Tuning a nanobody against a winged helix-turn-helix protein

The target, a winged helix-turn-helix domain-containing protein from Halobacteriales: MNSEDLQQSDREILRELRKGRCTPAALTDWTNLSNQTIHNRLNVLVAAGHVEKIHKSGLYQLIDDPERLKEGQ

The starting nanobody: QVQLQESGGGLVQAGGSLRLSCAVSGSISSINDMDWYRQAPGKQRELVASLLRGGYTDYADSVKGRFTITRDNAKNTVYLQMNSLKPEDTAVYYCHAYRLYATRPPSADEYWGQGTQVTVSS

The site included the target's helical Glu16, Lys19, Asp29 and Trp30, a loop carrying Arg21, and the strand and loop residues from Ile54 onward. All three of the nanobody's CDR loops reached it. Numbering is sequential along each chain, with no antibody scheme applied.

Every structure and binding outcome here was predicted by computer, and none was measured. Each step altered the parent sequence, meaning the best design up to that point, and was compared with it.

Step 1. Changing Leu52 to Trp in CDR2 sent computed binding far down. The leucine had packed against the target's Arg21, Cys22 and Leu59, and the variant had no reliable pose. The much larger indole ring may not have fitted among those neighbors.

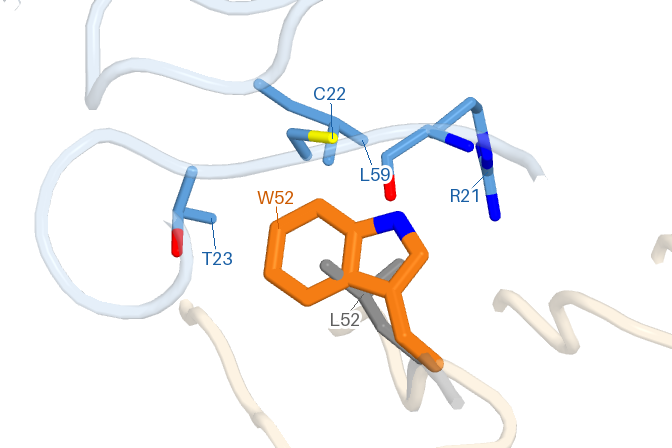
Leu52 to Trp, laid onto the parent's pose near target Arg21, Cys22 and Leu59, with the old side chain gray, the new one orange and target residues blue. The close-ups each come from a single predicted structure, whose polar contacts are dashed; a bond that most other predictions lack is treated as absent in the text.

Step 2. Asp33 to Trp, in CDR1, ranked far worse. The aspartate had lain against the target's Arg21, forming a salt bridge and hydrogen bonding to its backbone. The variant could not be placed with confidence, plausibly because it traded a complementary charge for bulk.

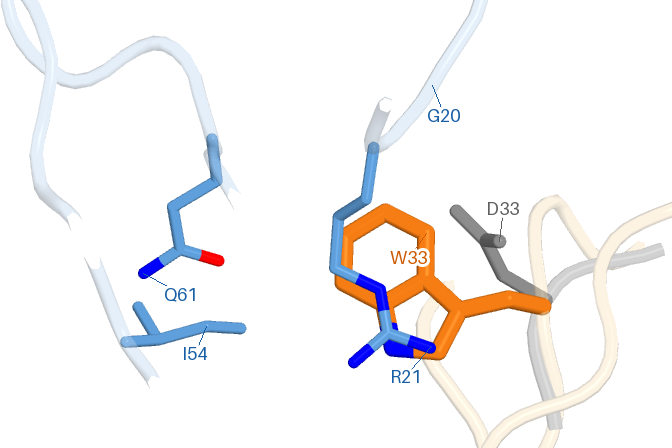
Asp33 to Trp, overlaid on the parent's pose near target Gly20 and Arg21.

Step 3. For Tyr56 to Ala in CDR2, the predicted effect was strongly negative. The tyrosine had covered the target's Ala26, Asp29 and Trp30 and hydrogen bonded to Asp29. Alanine has neither ring nor hydroxyl, which probably explains why no dependable pose emerged.

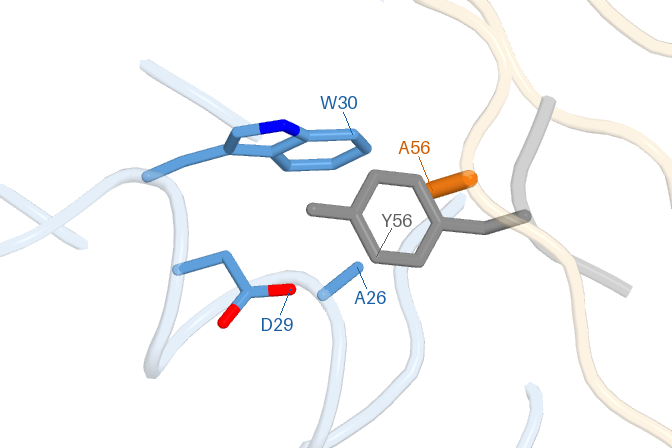
Tyr56 to Ala, with target Ala26, Asp29 and Trp30.

Step 4. Ser50 to Thr, in CDR2, underperformed in silico. The serine had only grazed the target's Arg21 and Leu59, yet with threonine the binding pose became uncertain. There may have been little room even for an extra methyl group.

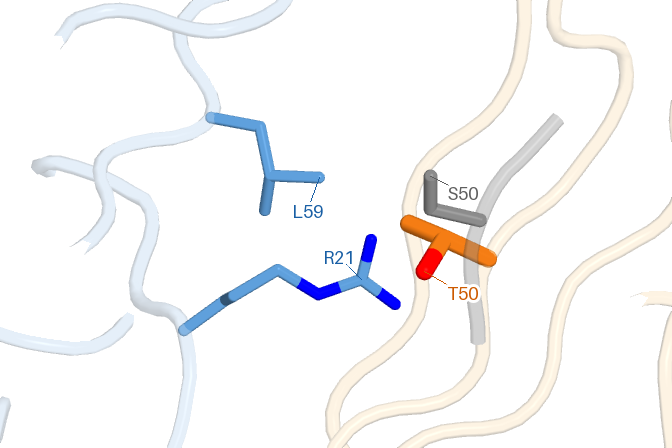
Ser50 to Thr, beside target Arg21 and Leu59.

Step 5. Arg53 to Leu, in CDR2, was predicted to diminish binding sharply. The arginine had formed a salt bridge with the target's Glu16, hydrogen bonded to the backbone of Glu16 and Arg21, and rested on Lys19 and Trp30. Leucine cannot supply those polar interactions, and it gave no trustworthy pose.

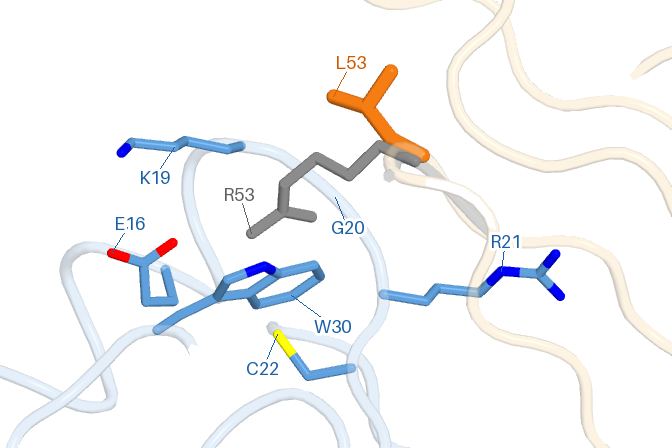
Arg53 to Leu, laid onto the parent's pose near target Glu16, Lys19 and Trp30.

Step 6. With Arg53 to Ser, computed binding fell steeply. The pose was again unresolved. Serine is polar but short and uncharged, so polarity alone seemed unable to replace arginine's reach toward the target's Glu16.

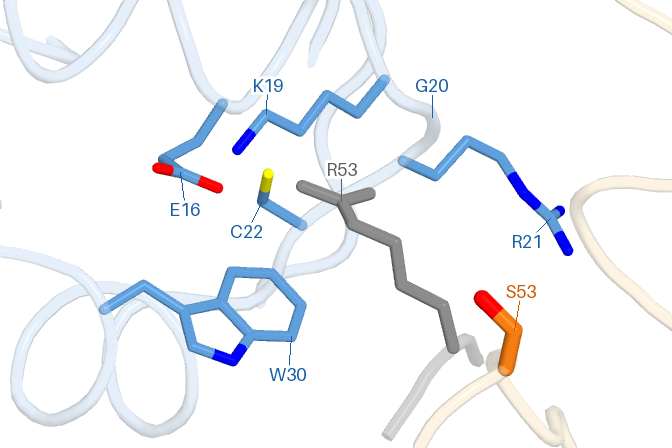
Arg53 to Ser, overlaid on the parent's pose near target Glu16, Lys19 and Trp30.

Step 7. Asp58 to Phe, in CDR2, ranked far better and was carried forward. The aspartate had touched the target's Thr23 and hydrogen bonded to Ser57. Phenylalanine gave up that bond but packed across Thr23, His55, Ser57, Gly58 and Leu59, suggesting that this patch suited a broad nonpolar ring. The binder's Asp61 also gained a backbone hydrogen bond to target Ser57, while some packing by its Leu52, Tyr98 and Leu100 was lost.

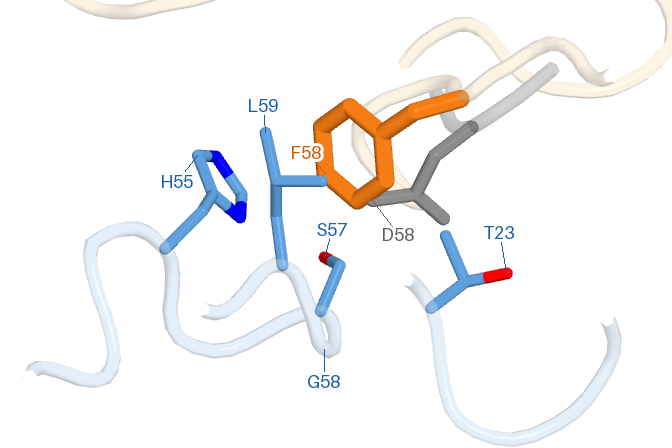
Asp58 to Phe, with target Thr23, His55, Ser57, Gly58 and Leu59.

Step 8. Thr103 to Ser, in CDR3, left computed binding about level, so the parent sequence stayed. Neither residue made lasting contact with the target. Some contacts elsewhere disappeared at no evident cost, including a salt bridge from the binder's Arg104 to target Asp64.

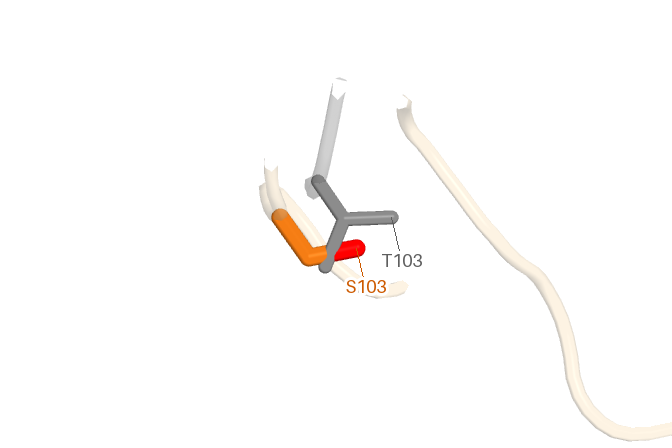
Thr103 to Ser, with no target residue close enough to draw.

Step 9. The predicted effect of Ser50 to Glu was large and negative. Where serine had scarcely reached the target, glutamate formed a salt bridge with its Arg21. But the binder's Asp33 lost its own salt bridge and packing there, and Leu52 came off target Leu59. The longer side chain appeared to displace more useful interactions.

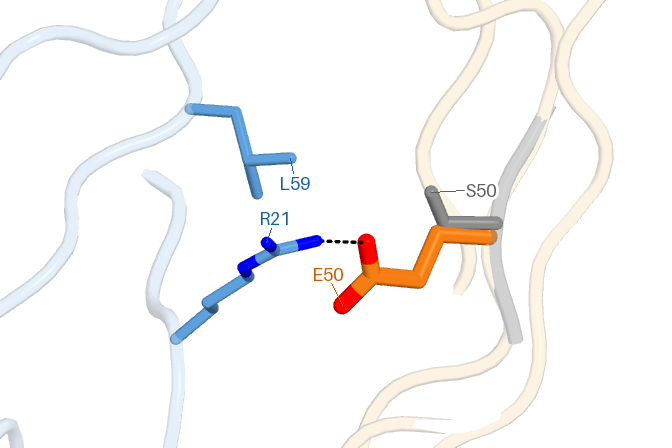
Ser50 to Glu, beside target Arg21 and Leu59.

Step 10. Tyr59 to Phe, in CDR2, ranked about the same and was not kept. Both rings merely brushed the target's Ser57, so the hydroxyl probably contributed little to the interface.

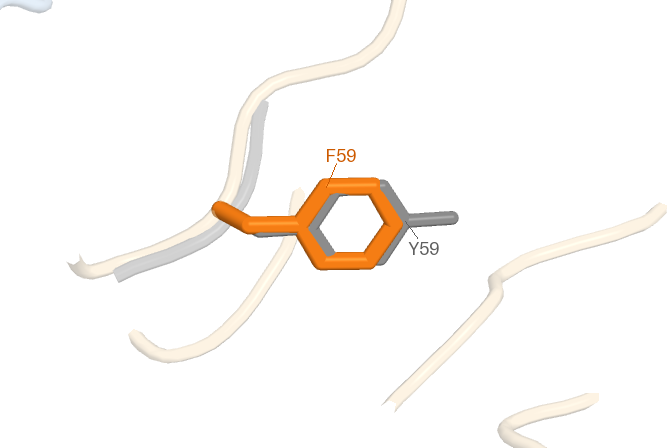
Tyr59 to Phe, with no target residue near enough to show.

Step 11. Changing Asp35 to Thr in CDR1 brought computed binding down. The aspartate's salt bridge to target Arg21 gave way to a faint contact. The binder's Asp33 also lost its salt bridge to that arginine, though it gained a hydrogen bond to the backbone. The two aspartates seemed to hold Arg21 as a pair.

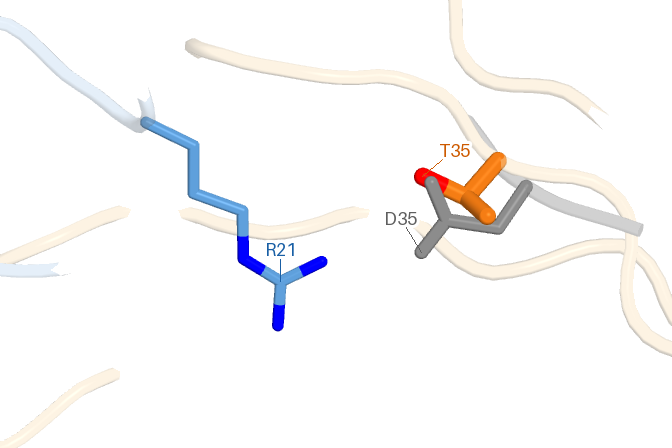
Asp35 to Thr, with target Arg21.

Step 12. Ser50 to Gln ranked worse. Glutamine hydrogen bonded to target Arg21, but as with glutamate, the binder's Asp33 lost its salt bridge and packing on Arg21, and Leu52 lost target Leu59. Every replacement tried here was larger than serine, making crowding a likely shared problem.

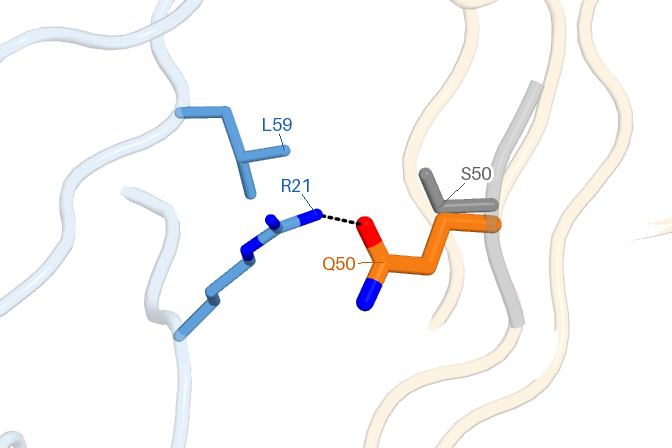
Ser50 to Gln, beside target Arg21 and Leu59.

Step 13. Ser29 to Leu, in CDR1, was predicted to boost binding and joined the parent sequence. Neither side chain touched the target consistently. Elsewhere, the binder's Leu100 gained packing on target Arg18 and Gly20, while Arg104 lost its salt bridge to target Asp64. The effect may have been indirect, through loop positioning, but the contacts did not establish that.

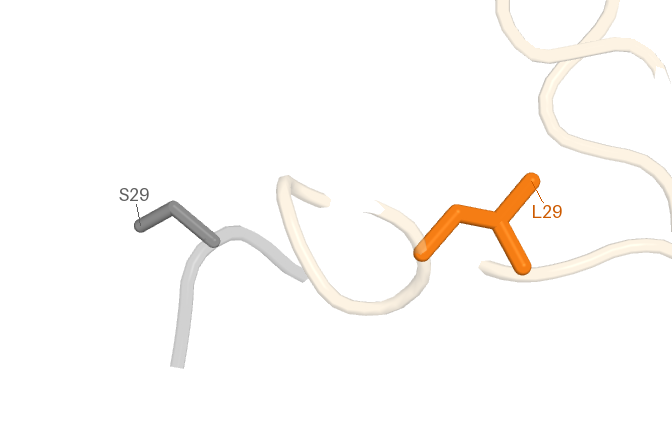
Ser29 to Leu, with the old binder laid onto the new pose and no target residue close enough to draw.

Step 14. Pro106 to Leu, in CDR3, underperformed in silico. Both residues packed on the target's Leu62 and Ile63. However, the binder's Tyr98 lost a hydrogen bond to target Gln61 and Leu100 left target Gly20, although Ala102 picked up target Arg18. Proline's rigidity may have helped hold the loop in place.

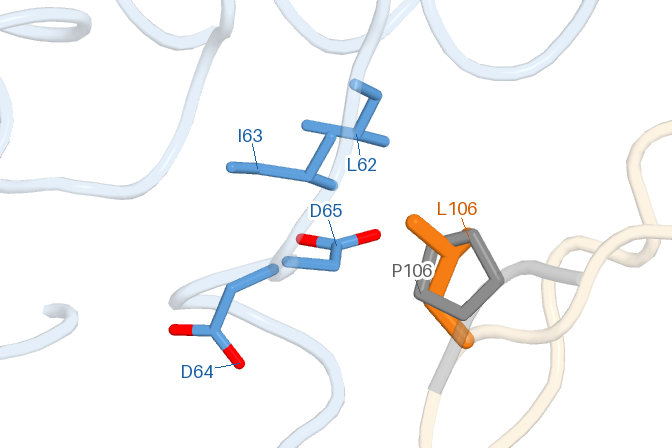
Pro106 to Leu, with target Leu62, Ile63, Asp64 and Asp65.

Step 15. Arg53 to Asn was predicted to diminish binding greatly. Asparagine only skimmed the target's Lys19 and Trp30, and the salt bridge and backbone hydrogen bond to Glu16 vanished. Like leucine and serine, it lacked the length and positive charge that this position seemed to need.

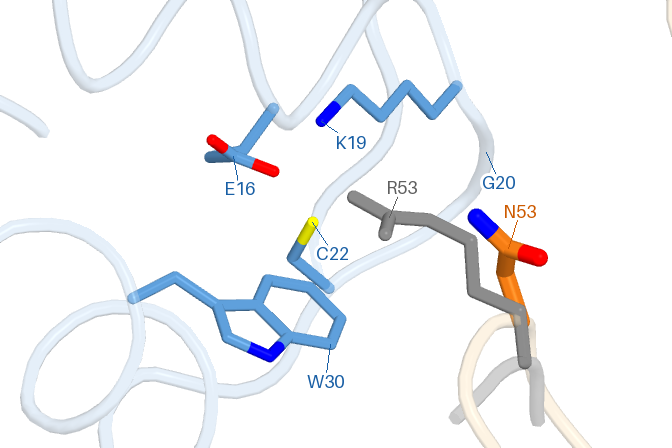
Arg53 to Asn, with target Glu16, Lys19 and Trp30.

Step 16. After Leu52 to Ile, computed binding went down. Isoleucine packed on the target's Cys22 instead of Arg21 and Leu59. The binder's Phe58 also lost target Thr23, and Leu47 lost a backbone hydrogen bond to target His55. Since the two side chains are the same size, shape probably mattered, as it may have with tryptophan.

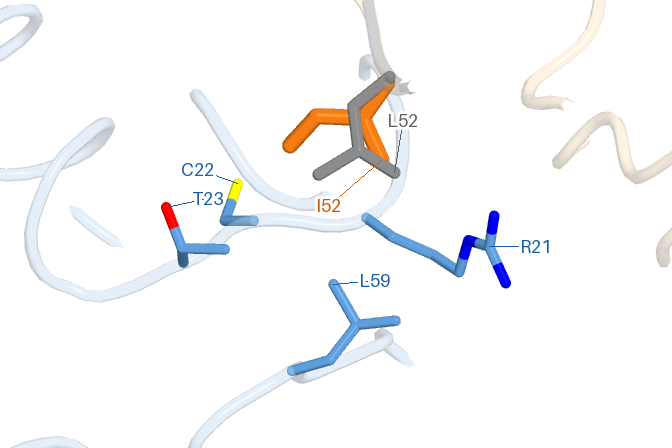
Leu52 to Ile, with target Arg21, Cys22, Thr23 and Leu59.

The best design overall carried Asp58 to Phe and Ser29 to Leu. It ranked far better than the start, with a moderately confident predicted interface.

Its sequence: QVQLQESGGGLVQAGGSLRLSCAVSGSILSINDMDWYRQAPGKQRELVASLLRGGYTFYADSVKGRFTITRDNAKNTVYLQMNSLKPEDTAVYYCHAYRLYATRPPSADEYWGQGTQVTVSS

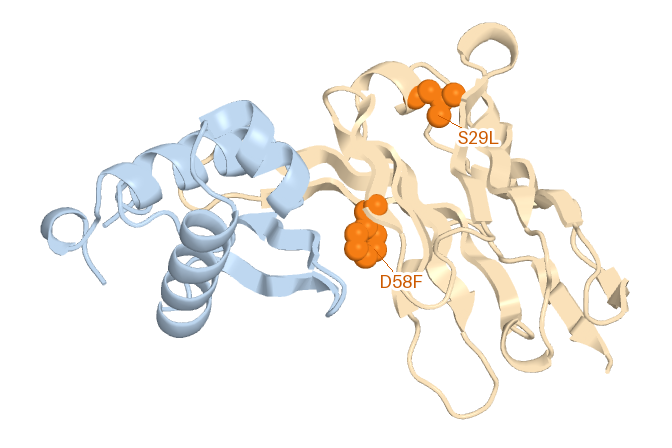
The final complex, with the target pale blue, the binder pale orange and the changed side chains as orange spheres.

For this target, the predictions favored a binder that met Arg21 with acidic side chains, Asp33 and Asp35, and reached Glu16 with a long, positive one, Arg53. They favored aromatic rings on either side of the target's Thr23 region: Tyr56 over target Asp29 and Trp30, and Phe58 against target His55 to Leu59. The binder did best with leucine at 52, a small serine at 50 and proline at 106. Leucine at 29 helped without direct contact, while conservative changes at 59 and 103 made little difference.

The predictions argued against enlarging binder positions 33, 50 or 52, shortening Arg53 or Tyr56, and removing the charges around the target's Arg21. Even a new salt bridge or hydrogen bond was disfavored when it came at the expense of the contacts already holding that arginine.